# Mutating a minibinder against triosephosphate isomerase

The target is triosephosphate isomerase from Desulfobacterales.

Target sequence: MEIRRSFIAGNWKMFKTVSEAVETAARLLKLVKDAEAEVMIAPPFTAISAVNDVIKGSQVSLGAQNLFWESKGAYTGEISPEMLYSAGCRYVIIGHSERRQYFGETDEGVNKKIRAAINAGLMPVLCVGETESERESKKHFLYLTNR

Starting binder: DPADRRRIIVVYEYRRRSPDDPRVFVISVDSAEGASPGYLSIDKNDDLREHRNNRNRLALTRKEYEEIRRLARIFRQLFGSPDAEFIVVPRNVD

The predicted pose of the binder on its target:
């Protein structure tokens, strides 16, 4: 029987240059060295590789803030699941409310991203939005499955 | 597919009620059982609180609360922004 560790993640959103990210990751690693929980950080795409070099081999895991569902192709500017896995990510945040709000992300797109992430060996961290009313009524207990 | 449920972490996002709400909230649900979510908040005094609308709770031990509080404090210190987002998925307890 395996006891699953608590998972604590920090979503950096659109913050940190590469050098700031490396410094922050190095400081974090020292401060959480004795933590029993799994710690994950999700820096912006530009910092992923550099942060991975700082944290690999430690208890700190790396996540991405987004991906595109195709493994490759003519999708200028998009980042595939294979690119993230190769760069050291093991998690990806999908369906974040800010992406739905600012970039028109749909449930269909979210489902494609989940399946693509799983197929590439990434763990999806799926965000389900709620309003104050929805939270109080518990109408959003559902979560996406592999369908 | 029940096996796929174990490969997904589901987070219920808590929306801030005002710009002055100082804290990142993390809501998590273990995907395996479909349990009703509770959520956690941390205030300006670093007080970690478990919130329930009903009978459901996260069932955290004191040691787990203390570790989560410490990690949240570390993240807040290092990031230094009220927009920082913490995600907490408590371990399973029976």

All structures and binding effects here are computed predictions, not measurements.

## Candidate 1: position 12

The first mutation is tyrosine 12 to serine, in a binder loop where the ring rests against the target's Val128 and His140. In this model, the change appears to leave the binder no better or worse at binding. Ser12 hydrogen-bonds to target Glu130, which may offset the lost packing. Tyr12 stays.

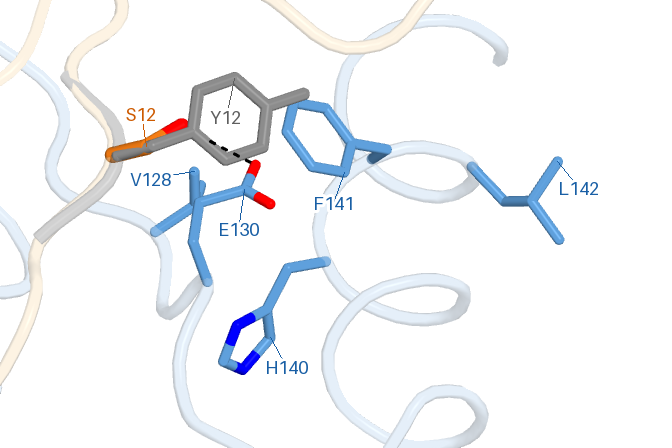
Tyrosine 12 to serine near target Val128, Glu130 and His140, with the old side chain gray, the new one orange and target residues blue. Each close-up shows one of several predicted models, with close polar atoms joined by dashes; the text follows the consensus of the predictions, so the two can differ.

## Candidate 2: positions 70 and 78

Two mutations go into the binder's helix: arginine 70 to isoleucine and leucine 78 to phenylalanine. Arg70 hydrogen-bonds to the backbone of target Leu31, while Leu78 nestles against target Arg27, Leu28 and Leu31.

This variant is predicted to bind less strongly, and it is dropped. Its placement is too uncertain to read contacts from. Isoleucine cannot make arginine's side-chain hydrogen bond, and phenylalanine may be too bulky, but either could be responsible.

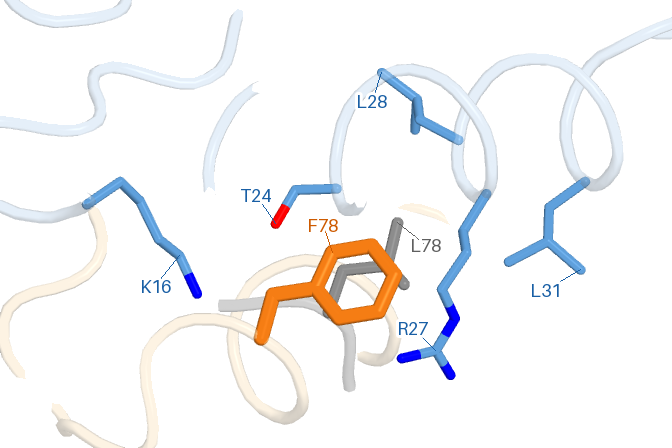
Leucine 78 to phenylalanine beside target Thr24, Arg27, Leu28 and Leu31.

## Candidate 3: position 3

Next is alanine 3 to isoleucine, at a loop position with no lasting target contact. This variant is predicted to be a stronger binder and becomes the best design so far.

Ile3 lies against target Ile114 and Arg115 and forms backbone hydrogen bonding with Thr145. Binder Asp1 also reaches target Arg115, and binder Val10 meets target Val128. The larger hydrophobic side chain likely anchors a loose N-terminus.

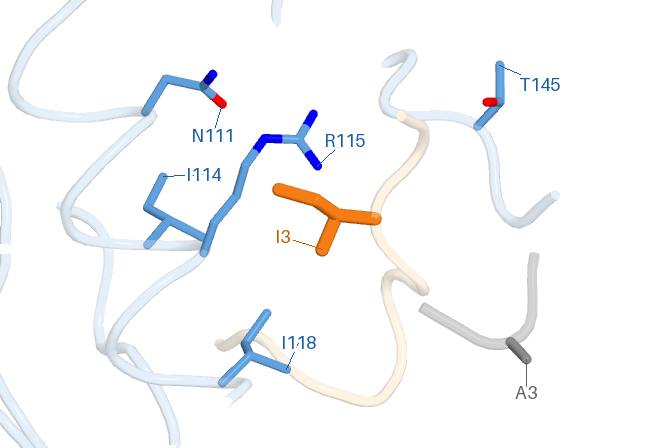
Alanine 3 to isoleucine near target Ile114, Arg115 and Thr145, with the old binder laid onto the new pose.

## Candidate 4: positions 1, 4, 67 and 74

This candidate combines aspartate 1 to glutamine, aspartate 4 to glutamate, glutamate 67 to alanine and isoleucine 74 to leucine. Asp1's backbone hydrogen-bonds to target Arg115, and Asp4 brushes Thr145 and Asn146. In the binder's helix, Glu67 lies against target Ala35 and Glu36, bonding to the latter's backbone, and Ile74 contacts Leu31 and Val32.

Introducing these mutations is expected to lower binding, so none is kept. Gln1 and Ala67 disengage, Glu4 only grazes target Thr145, and Leu74 shifts to Leu28 and Leu31. Binder Arg70 also loses its bond to Leu31. The lost hydrogen bonds may explain the decline, though no single mutation can be blamed.

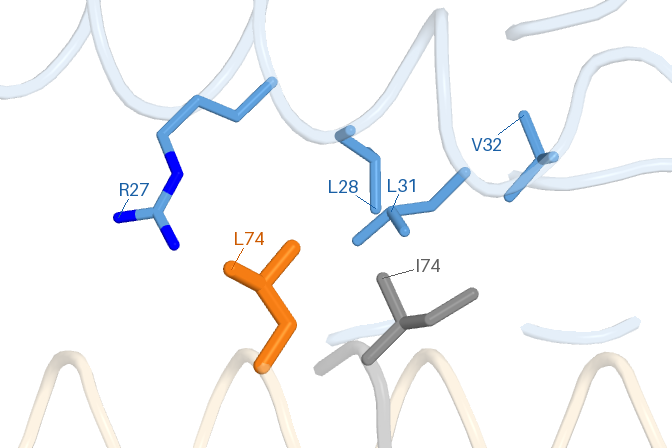
Isoleucine 74 to leucine beside target Leu28, Leu31 and Val32.

## Candidate 5: positions 64 and 94

Here we have glutamate 64 to alanine, in the helix, and aspartate 94 to leucine, at the C-terminus. The original residues only skim target Ser6 and Met1, respectively.

In this model, the pair appears to make binding neither better nor worse. Neither replacement holds a contact, and there was probably little to lose. Both are set aside.

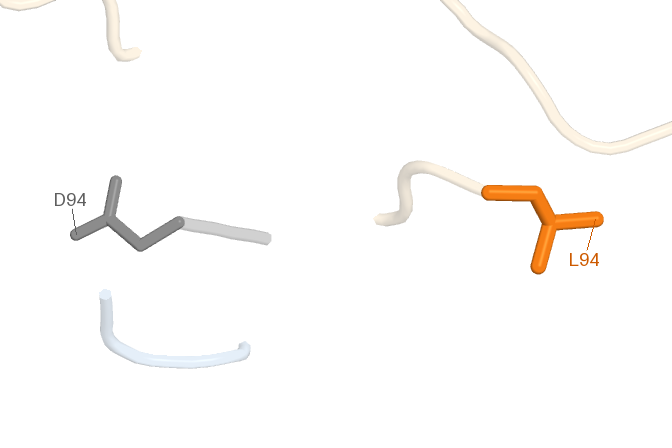
Aspartate 94 to leucine, with the old binder laid onto the new pose and no target residue close enough to draw.

## Candidate 6: position 14

The mutation is tyrosine 14 to glutamate, where the binder's loop leans on target Arg135. The variant is predicted to bind about as strongly as the best design so far. Glu14 forms a salt bridge with the same arginine, apparently an even trade for ring packing. Tyr14 stays.

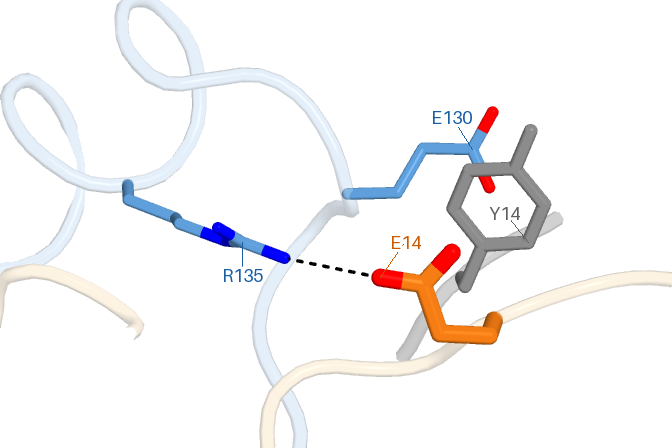
Tyrosine 14 to glutamate near target Glu130 and Arg135.

## Candidate 7: positions 13 and 83

Two loop residues change: glutamate 13 to alanine and aspartate 83 to proline. Glu13 hydrogen-bonds to target His96 and Ser97, contacts Cys127 and pairs through its backbone with Val128. Asp83 grazes target Lys13.

The variant is predicted to be about equally effective and is not adopted. Ala13 keeps only the backbone pairing, and Pro83 holds no contact. Glu13's polar bonds may barely repay the cost of shedding water, a reminder that a well-connected side chain can be dispensable.

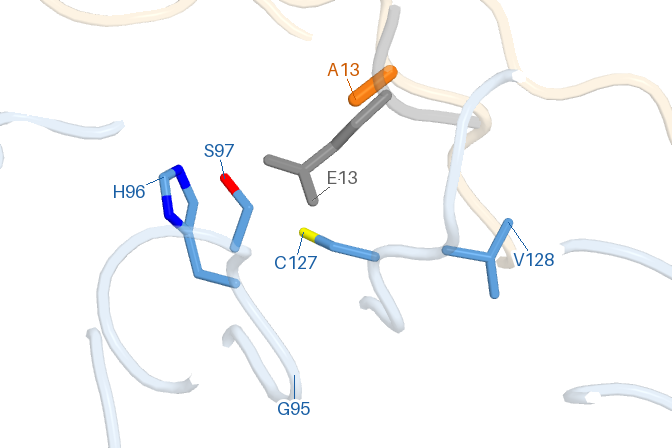
Glutamate 13 to alanine beside target His96, Ser97, Cys127 and Val128.

## Candidate 8: position 89

Now take valine 89 to methionine, in the binder's last strand. Val89 meets target Phe7 through both packing and backbone hydrogen bonding.

Introducing methionine is expected to leave binding roughly intact. Yet Met89 only brushes target Ser6 and Phe7, while binder Tyr14 and Phe86 lose their contacts with target Arg135 and Ile8. The contacts don't explain this tolerance. Val89 stays.

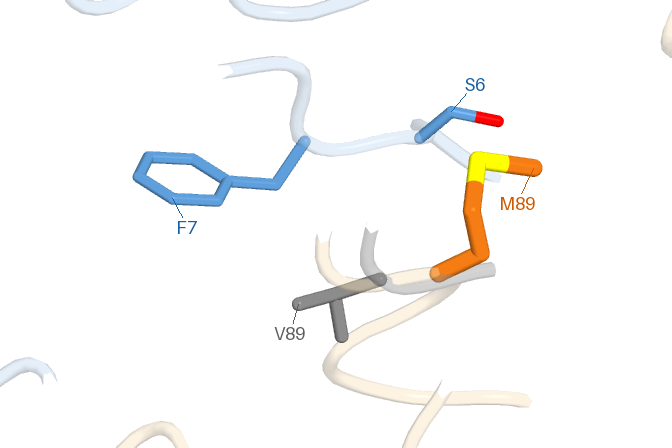
Valine 89 to methionine beside target Ser6 and Phe7.

## Candidate 9: positions 6, 32, 67 and 86

The mutations are arginine 6 to lysine, alanine 32 to lysine, glutamate 67 to leucine and phenylalanine 86 to glutamate. Arg6 skims target Met123, and Ala32 has no regular partner. Glu67 contacts target Ala35 and bonds to Glu36's backbone, while Phe86, in the last strand, rests on target Ile8.

In this model, the set appears to leave the binder worse at binding, and it is discarded. Neither lysine engages the target. Leu67 sits against target Ala35 and Ala37 without the hydrogen bond, and Glu86 puts a charge beside hydrophobic Ile8. Binder Ala59 and Glu64 gain bonds to target Arg4, but binder Asp1 and Ile3 lose contacts with the helix bearing Ile114 and Arg115. The misplaced charge and loosened N-terminus are both plausible causes.

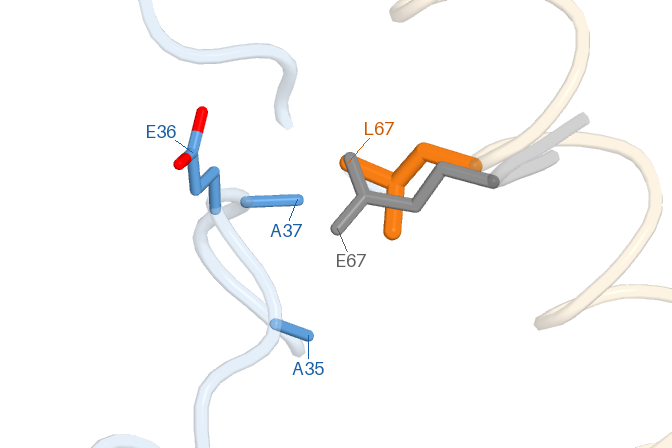
Glutamate 67 to leucine beside target Ala35, Glu36 and Ala37.

## Candidate 10: positions 71 and 90

This one pairs leucine 71 to isoleucine with proline 90 to tyrosine. From the binder's helix, Leu71 contacts target Ile8 and Val32. In its last strand, Pro90 grazes target Ser6.

The variant is predicted to bind more strongly and becomes the best design so far. Ile71 retains only Ile8, whereas Tyr90 lies across target Arg4 and Ser6. Binder Ala59 and Glu64 again bond to Arg4, although binder Tyr14 and Arg91 lose contacts. Tyrosine offers more surface and suits a strand better than proline, making it the likelier contributor, but it is not tested alone.

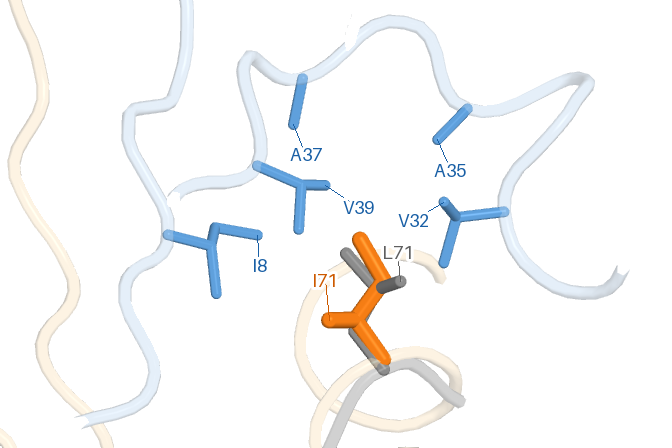
Leucine 71 to isoleucine near target Ile8, Val32 and Val39.

## Candidate 11: positions 8, 35, 71 and 82

The mutations are isoleucine 8 to valine, alanine 35 to valine, isoleucine 71 to phenylalanine and proline 82 to glutamate. The binder's Ile8, in a loop, contacts target Ile114, Pro124 and Leu126, while Ile71 touches the target's own Ile8. Binder Ala35 and Pro82 have no consistent partners.

This variant is predicted to be a stronger binder, and all four mutations carry forward. Phe71 spans target Ile8, Val32, Ala35, Ala37 and Val39. Glu82 lies against target Phe15 and forms a salt bridge with Lys16. Val8 gives up target Ile114, and Val35 just reaches Lys139. Binder Glu67 switches its hydrogen bond from target Glu36 to Ser6. Fuller coverage of the hydrophobic patch and the new charge pair both seem helpful, though their shares cannot be separated.

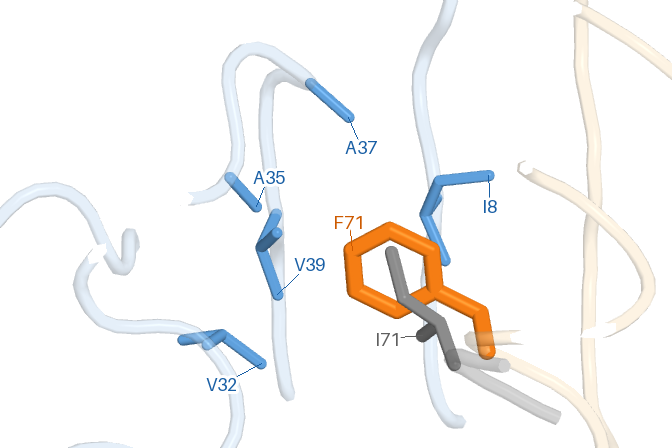
Isoleucine 71 to phenylalanine among target Ile8, Val32, Ala35, Ala37 and Val39.

## Candidate 12: position 92

The mutation is asparagine 92 to proline, at the end of the binder's last strand, in light contact with target Glu2, Ile3 and Arg4. Introducing proline is expected to raise binding, making this the best design so far.

Pro92 itself only brushes target Ile3 and Arg4, but neighboring Val93 now settles against both and pairs with Ile3's backbone. Proline's restricted backbone may hold the tail in position.

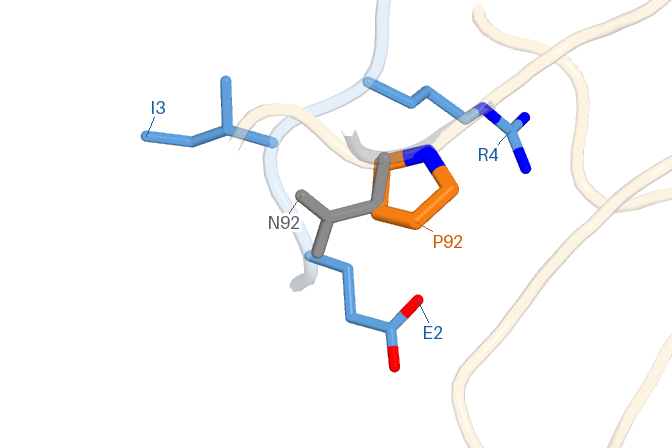
Asparagine 92 to proline beside target Glu2, Ile3 and Arg4.

## Candidate 13: position 5

Next comes arginine 5 to proline, where the binder's N-terminal loop rests on target Asn146. In this model, the change appears to make binding worse, so Arg5 stays.

Pro5 loses that contact, and binder Pro2 and Ile3 let go of target Tyr143, although binder Glu85 gains packing with target Lys13. Proline may force an unsuitable bend on this segment.

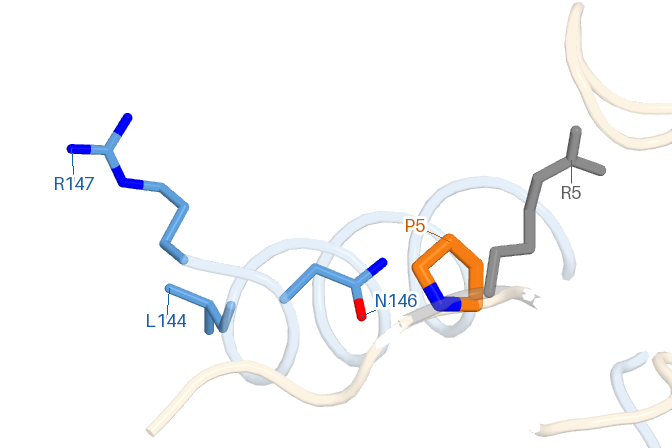
Arginine 5 to proline near target Leu144, Asn146 and Arg147.

## Candidate 14: position 88

Here the change is valine 88 to isoleucine, in the binder strand lying against target Ile8. The variant is predicted to bind less strongly and is not kept.

Ile88 still touches Ile8 and adds target Ser6, and binder Glu85 meets target Lys13. However, binder Pro2 loses target Tyr143, while binder Tyr12 and Tyr39 lose Arg135. The extra bulk might shift the binder, though these distant losses leave the cause unclear.

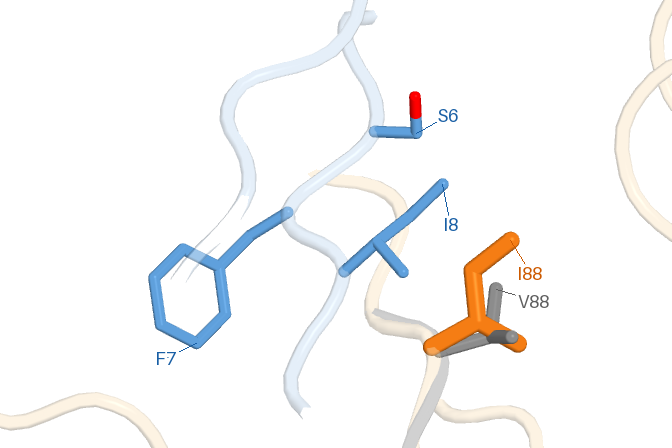
Valine 88 to isoleucine beside target Ser6, Phe7 and Ile8.

## Candidate 15: position 54

This mutation is asparagine 54 to glycine, in a binder loop, at a position with no persistent target contact. The variant is predicted to be a weaker binder, so Asn54 stays.

Gly54 makes no contact either. The same shifts at binder Pro2, Tyr39 and Glu85 recur, so they say little about this mutation specifically. Added loop flexibility is a possible cause.

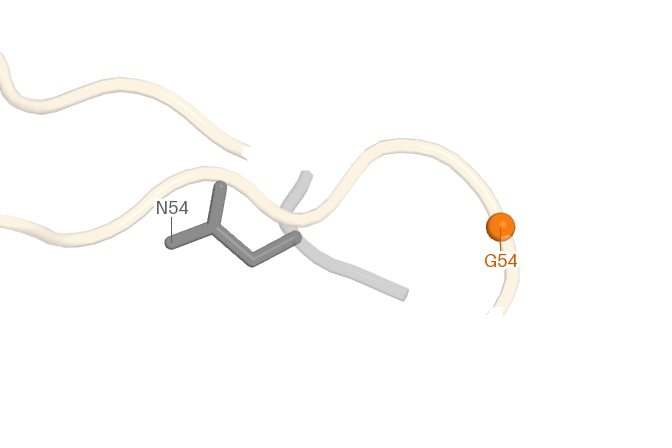
Asparagine 54 to glycine, with the old binder laid onto the new pose and no target residue close enough to draw.

## The resulting design and what the target wants

The best design overall is candidate 12, predicted to bind far better than the start, with a confidently modelled interface. It carries Ile3, Val8, Val35, Phe71, Glu82, Tyr90 and Pro92.

Final binder: DPIDRRRVIVVYEYRRRSPDDPRVFVISVDSAEGVSPGYLSIDKNDDLREHRNNRNRLALTRKEYEEIRRFARIFRQLFGSEDAEFIVVYRPVD

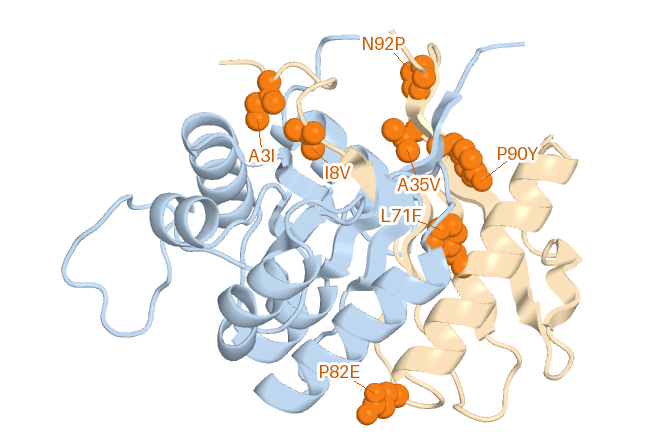
The final complex, with the target pale blue, the binder pale orange and side chains that differ from the start as orange spheres.

The predictions favor a binder that pairs with the target's strands: binder residues 9 and 11 along target Pro124 to Val128, and residues 85 to 93 along target Ile3 to Asn11. Around that framework, they favor a branched hydrophobe at position 3 for target Ile114 and a tail-stiffening proline at 92.

With less certainty, since these arrive alongside other mutations, they favor an aromatic at 71 for the patch around target Ile8 and Val32, tyrosine at 90 over Arg4, and an acid at 82 for Lys16. Binder positions 12, 13, 14 and 89 tolerate the replacements tried, with no predicted gain.

The predictions argue against proline at 5, extra bulk at 88 and glycine at 54. Combinations that remove the binder's Glu67, or replace Arg70 and Leu78 together, also fare worse, although the individual culprits remain unknown.